Interviewer: What surface of the target does the binder cover?

Designer: A patch of helix, strand and loop on a HIT domain-containing protein from Prevotella, including two neighbouring histidines. All the structures and binding changes we discuss are model predictions, not observations.

Interviewer: The target sequence is: MKSDPKDCLYCQNNETLHSLMLEVTELSVSRVFIFKEQTYKGRCLVAYKDHVDDLNLLSDDNRNAFMDDVARVTRAMQKLFHPDKINYGAYSDTLEHLHFHLVPKYTGGPDFGGVFRMNPQNIYLTDGEYAQMAEALRKELE

The starting minibinder is: QTAREILEQDPGDLALYQIREMRKQGVDTDELFAQGEDVFLRALFAFNDELYEQAEEEEEAAQ

Co-folded model of the target and the binder:
Amino acid sequence: MKSDPKDCLYCQNNETLHSLMLEVTELSVSRVFIFKEQTYKGRCLVAYKDHVDDLNLLSDDNRNAFMDDVARVTRAMQKLFHPDKINYGAYSDTLEHLHFHLVPKYTGGPDFGGVFRMNPQNIYLTDGEYAQMAEALRKELE
Amino acid sequence: QTAREILEQDPGDLALYQIREMRKQGVDTDELFAQGEDVFLRALFAFNDELYEQAEEEEEAAQ
Repeated sequence: MKSDPKDCLYCQNNETLHSLMLEVTELSVSRVFIFKEQTYKGRCLVAYKDHVDDLNLLSDDNRNAFMDDVARVTRAMQKLFHPDKINYGAYSDTLEHLHFHLVPKYTGGPDFGGVFRMNPQNIYLTDGEYAQMAEALRKELE
Repeated sequence: QTAREILEQDPGDLALYQIREMRKQGVDTDELFAQGEDVFLRALFAFNDELYEQAEEEEEAAQ
């Protein structure tokens, strides 16, 4: 099932979006979020600013800027959380709004060496911990 | 589509699926949102628990 902007949680900035993730900041062509489920500590999402389904629909300039935004978030995550590896995923078959999951992994931690679990529903932080993580990321991305 | 496959979708796709299924069962999701984000999240978690139980049953039956 395909979605349009009226059904898109990113476009509507609705309660569904707020239940899943916390917006940190905007970059050149993207919005950066902390995913609220934190089995992979520091997990973020980077969503393209507009309702566009796929990388191939962006102009070359916008596609390059989007991937640069992803790399900026990667560098911030590396500095703040020191992951051993970051996994990237774009799996949304019905929500037609381009975004990447950036999933930090740690040797000896969950699912290292395998595919990350999309929705573990296991580890959630306190409001203060989310605020600290968001502020640290925001400062690194300025 | 198995319950495990549903649970493993992108979080946005899963949330859309859950809201649709709640509405099919007669739940007024707008009323849940009006009661507060915490109330809505607890309803989503309860629905997910049912899906996890279903996934366990399906996987046990396949053994």

Each round alters the template, the best design so far. What does proline in place of the binder's Glu37 do?

Designer: The variant ranks higher and becomes the template. In helix 4, the glutamate rests against the target's His18 but lies near another negative charge, target Glu15. Proline keeps His18, adds Ser19 and probably relieves that repulsion.

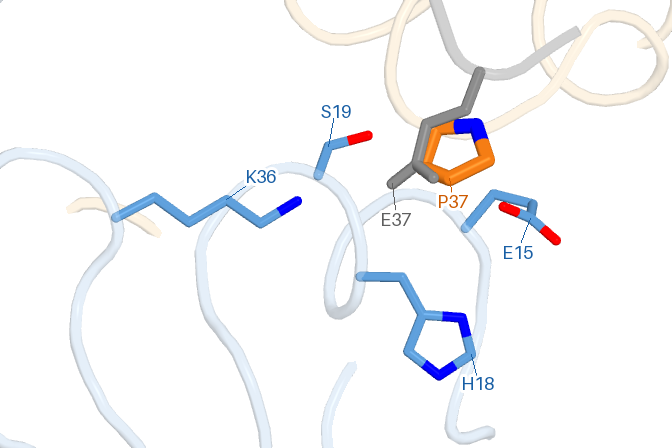
Proline (orange) in place of Glu37 (gray), with target Glu15, His18, Ser19 and Lys36 in blue. These views use one predicted model apiece and draw its polar contacts as dashes; the discussion ignores those that don't recur across predictions.

Interviewer: And asparagine in place of the binder's Asp10?

Designer: It ranks far lower, so the template stays. This loop aspartate leans on target Tyr91 and hydrogen-bonds to His99 and His101. With asparagine, no reliable bound arrangement emerges. The two are similar in size, suggesting the histidines favor a negatively charged acceptor.

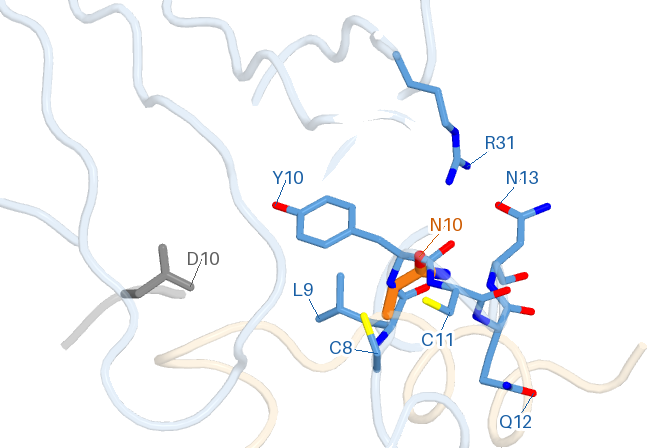
Asparagine in place of Asp10, overlaid on the earlier pose, with target Cys8, Leu9, Tyr10 and Cys11.

Interviewer: What about methionine in place of the binder's Gln9?

Designer: The ranking is about level, and glutamine stays. Both hydrogen-bond to target Asn119 through the loop's backbone, which may explain why the side chain matters little.

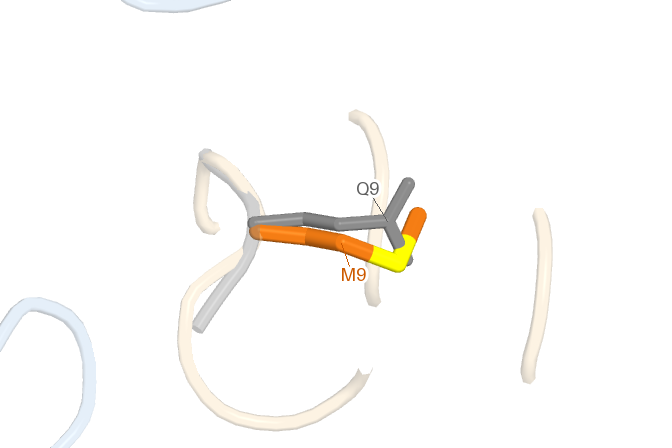
Methionine in place of Gln9, with no target residue close enough to show.

Interviewer: In binder helix 2, how about phenylalanine in place of Pro11 and glutamate in place of Gly12?

Designer: That is expected to be a much weaker binder, and we drop it. Proline nestles against target Phe35, His101 and Met118, while glycine grazes Leu9, Leu20 and Leu95. The variant has no convincing placement. Crowding is plausible, but either replacement could be responsible.

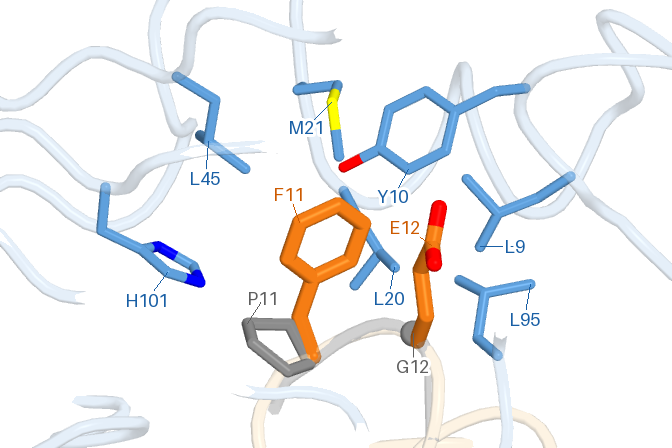
Phenylalanine in place of Pro11 and glutamate in place of Gly12, overlaid on the earlier pose, with target Leu9, Leu20, Leu95 and His101.

Interviewer: Now the binder gets lysine in place of Ala3 and leucine in place of Phe40.

Designer: The pair ranks higher, and both carry forward. Position 3, in helix 1, has no lasting target contact either way. In helix 4, phenylalanine meets only target Thr16, whereas leucine also reaches Glu15 and Ser19. Leucine may fit that helical surface better, though this round cannot divide the credit.

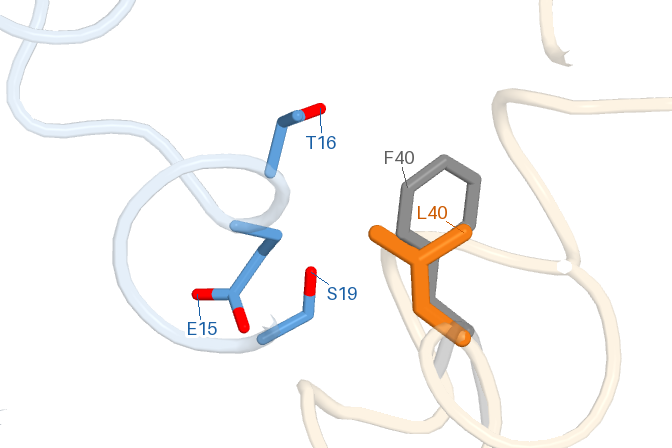
Leucine in place of Phe40, with target Glu15, Thr16 and Ser19.

Interviewer: What comes of valine in place of the binder's Leu14 and histidine in place of its Phe33?

Designer: We expect a weaker binder and keep the template. In helix 2, the shorter valine loses leucine's contact with target Asn119. In helix 3, histidine only brushes Glu15, which phenylalanine rests against. Binder Pro37 also loses target His18 and Ser19. Some contacts form elsewhere, but lost packing probably outweighs them.

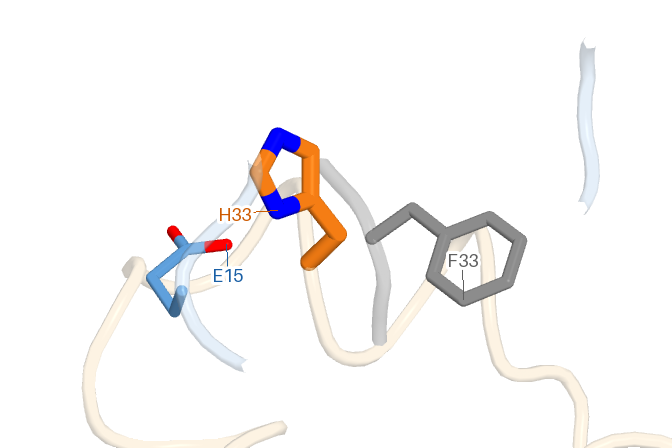
Histidine in place of Phe33, with the old binder overlaid on the new pose, beside target Glu15.

Interviewer: And lysine in place of Asn48, in binder helix 4?

Designer: This is expected to be a stronger binder, and it becomes the template. Asparagine hydrogen-bonds to target Gln121, while lysine bonds to Asn122 and the Pro120 backbone. A long, flexible donor seems to suit this loop. Binder Asp38 also gains a salt bridge to target Lys36, though binder Asp13 loses target Ser92.

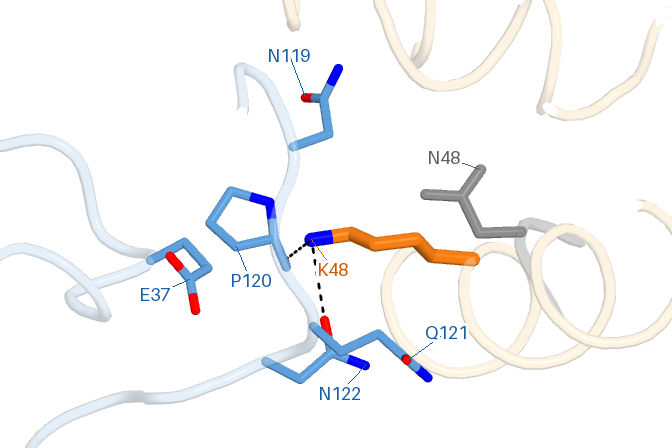
Lysine in place of Asn48, with target Asn119, Pro120, Gln121 and Asn122.

Interviewer: What about serine in place of the binder's Asp13, with tyrosine in place of its Leu14?

Designer: The combination ranks far lower and is discarded. Aspartate touches target Thr94 and hydrogen-bonds to the Leu95 backbone, while leucine meets Asn119. The variant cannot be placed with confidence. Serine may be too short or tyrosine too bulky; the effects are not separated.

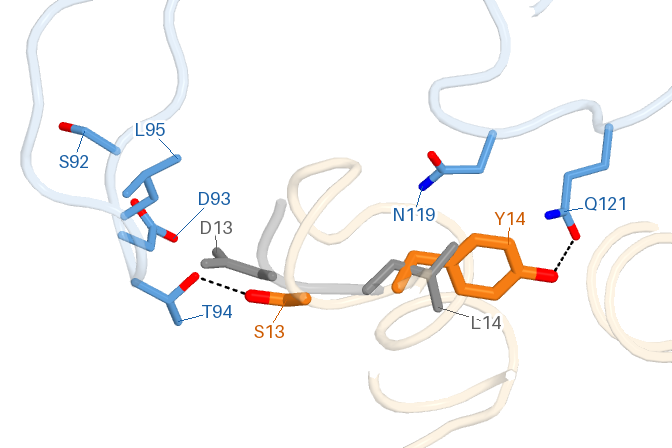
Serine in place of Asp13 and tyrosine in place of Leu14, with target Ser92, Asp93, Thr94, Leu95 and Asn119.

Interviewer: How does alanine in place of the binder's Leu44 fare?

Designer: Expect a much weaker binder, so leucine stays. It only skims target Ser19 and Leu20 from helix 4, yet alanine leaves no dependable pose. Those light contacts don't explain the result; perhaps leucine supports the binder's own fold.

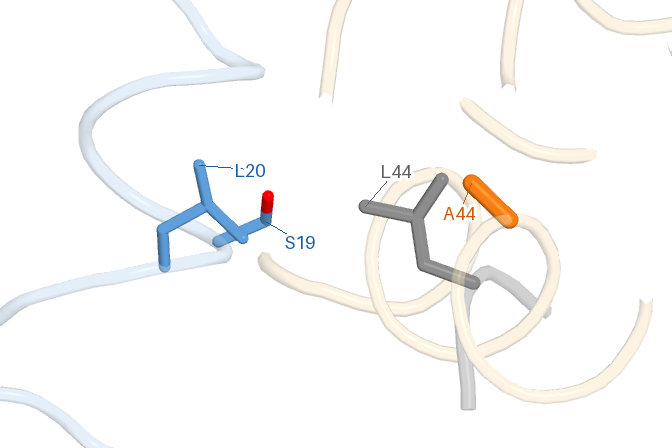
Alanine in place of Leu44, overlaid on the earlier pose, with target Ser19 and Leu20.

Interviewer: And asparagine in place of the binder's Phe45?

Designer: It ranks higher and joins the template. Phenylalanine lies against the target's Glu37, Asn122 and Tyr124. Asparagine keeps only Tyr124, but adds a hydrogen bond to it. Meanwhile, binder Asp13 gains bonds to target Ser92 and the Asp93 and Thr94 backbones. The smaller, polar residue may let the binder seat better.

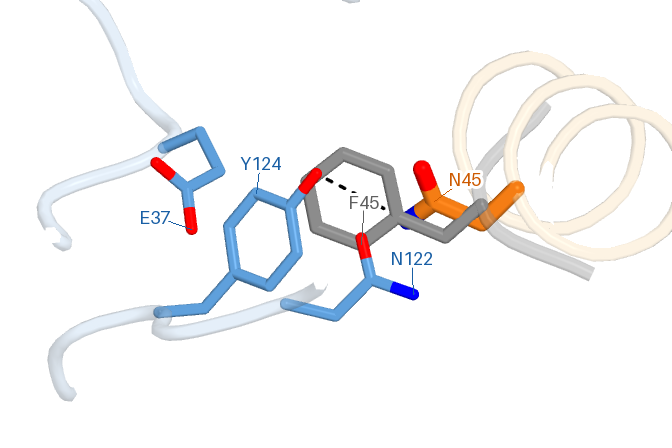
Asparagine in place of Phe45, with target Glu37, Asn122 and Tyr124.

Interviewer: Next door, what about valine in place of Ala46?

Designer: It ranks about the same, and alanine remains. Neither holds a contact with the target, although binder Leu16 slips off target Leu95 in the variant.

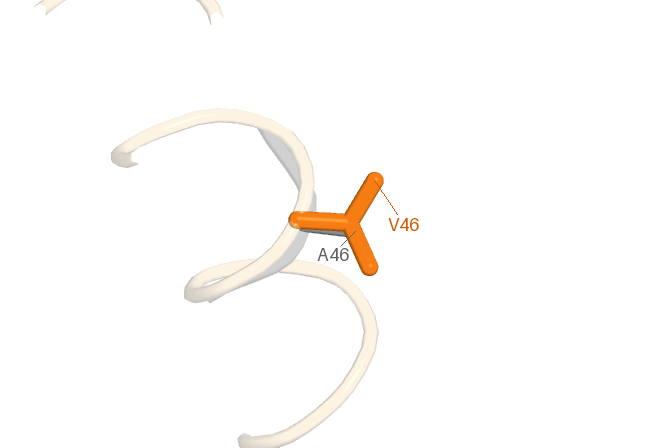
Valine in place of Ala46, with no target residue within range.

Interviewer: Suppose the binder takes valine in place of Leu14 and phenylalanine in place of Leu40?

Designer: It ranks far lower, leaving the template unchanged. Valine scarcely reaches target Asn119, phenylalanine trades leucine's contacts with Glu15, Thr16 and Ser19 for a glancing touch on Thr16, and the binder shifts. This fits a preference for leucine at both positions, though neither is tested alone.

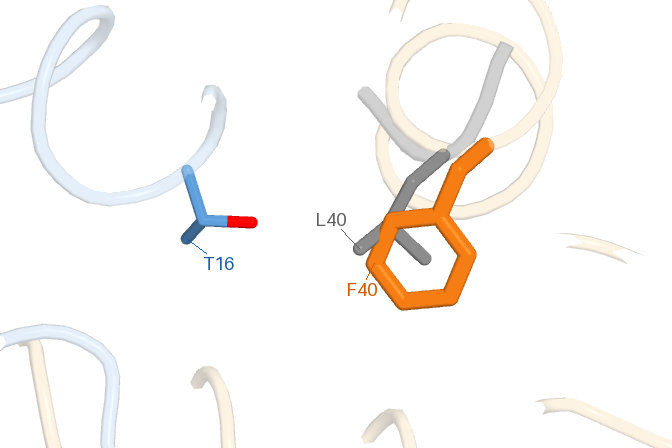
Phenylalanine in place of Leu40, with the old binder overlaid on the new pose, beside target Thr16.

Interviewer: And tyrosine in place of the binder's Pro37?

Designer: That is expected to be a far weaker binder, so proline stays. Proline sits against target His18 and Ser19, while tyrosine yields no trustworthy pose. Since proline also outranks glutamate, the site seems to favor something compact and uncharged.

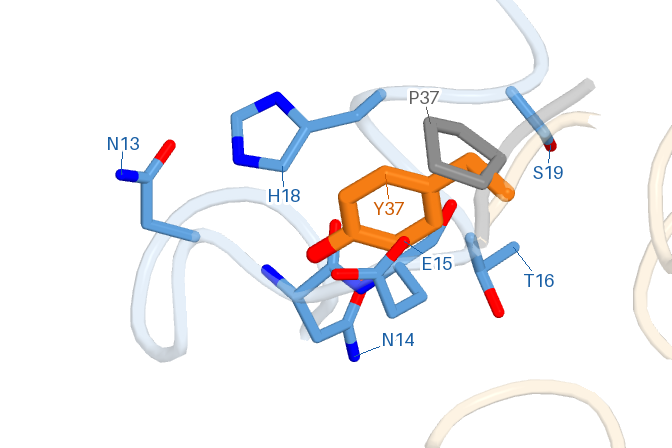
Tyrosine in place of Pro37, overlaid on the earlier pose, with target Glu15, Thr16, His18 and Ser19.

Interviewer: What does phenylalanine in place of Leu7 do in binder helix 1?

Designer: It ranks much lower, and we retain leucine. The backbone bond to target Asn119 survives, so the local contact doesn't explain it. Elsewhere, despite new bonds to the target's backbone, binder Lys48 and Asp49 lose their bonds to target Asn122, and Asn45 no longer packs against target Tyr124. The ring may disturb how the helices sit together.

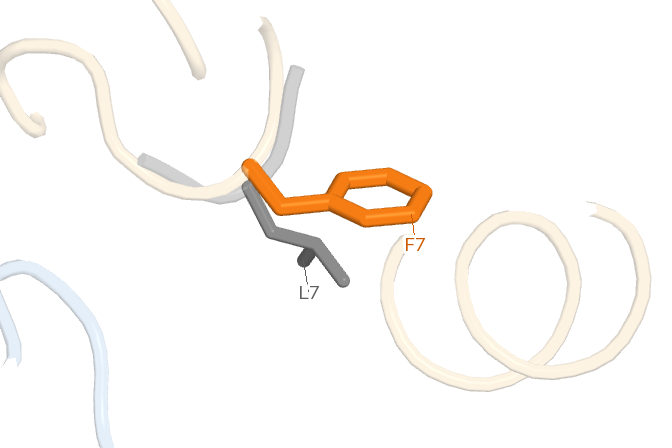
Phenylalanine in place of Leu7, with no target residue near enough to draw.

Interviewer: And alanine in place of the binder's Glu50?

Designer: The ranking hardly moves, and the template stands. This helix 4 position does not steadily engage the target with either side chain.

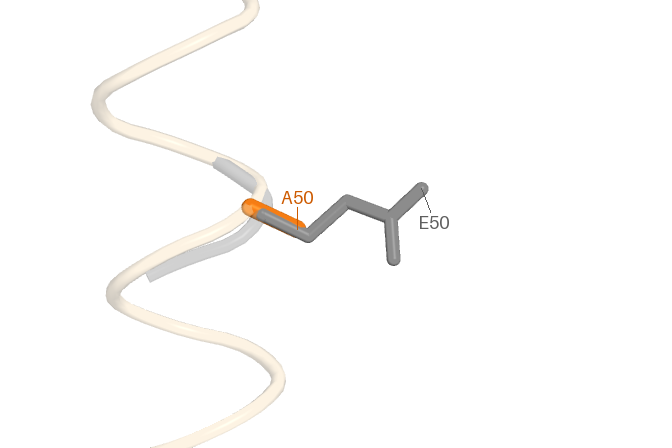
Alanine in place of Glu50, with no target residue in range.

Interviewer: What about arginine in place of the binder's Glu53?

Designer: It ranks roughly level, so glutamate stays. Neither residue keeps a target contact. Binder Asp38 loses its salt bridge to target Lys36, suggesting that pairing is dispensable.

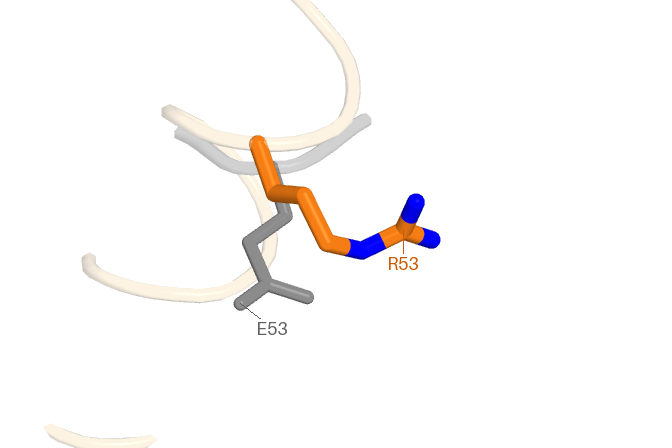
Arginine in place of Glu53, with no target residue close enough to appear.

Interviewer: Which design comes out best overall?

Designer: The template carrying Lys3, Pro37, Leu40, Asn45 and Lys48. It is expected to be a much stronger binder than the start, and its interface is confidently modelled: QTKREILEQDPGDLALYQIREMRKQGVDTDELFAQGPDVLLRALNAFKDELYEQAEEEEEAAQ

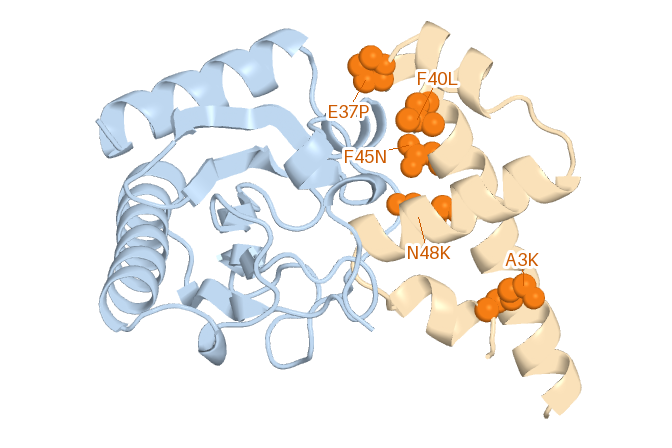
The final complex, with the target pale blue, the binder pale orange and the changed side chains as orange spheres.

Interviewer: So what does this target want from a binder?

Designer: The predictions favor aspartate at binder position 10 for target His99 and His101, flanked by Pro11 against target Phe35 and Asp13 bonding to the loop from Ser92 to Leu95. Along the target helix from Glu15 to Ser19, they favor modest nonpolar side chains, the binder's Pro37 and Leu40, with Phe33 alongside. Around target Asn119 to Tyr124, they favor Leu14 for packing and hydrogen-bonding residues, notably Asn45 and Lys48. The preferences at 11, 13, 14, 33 and 40 rest on paired replacements, so they are less certain.

They argue against neutralizing Asp10, putting an acid or a bulky ring at 37, enlarging Leu7 or trimming Leu44. Binder positions 9, 46, 50 and 53 appear tolerant of the replacements tried.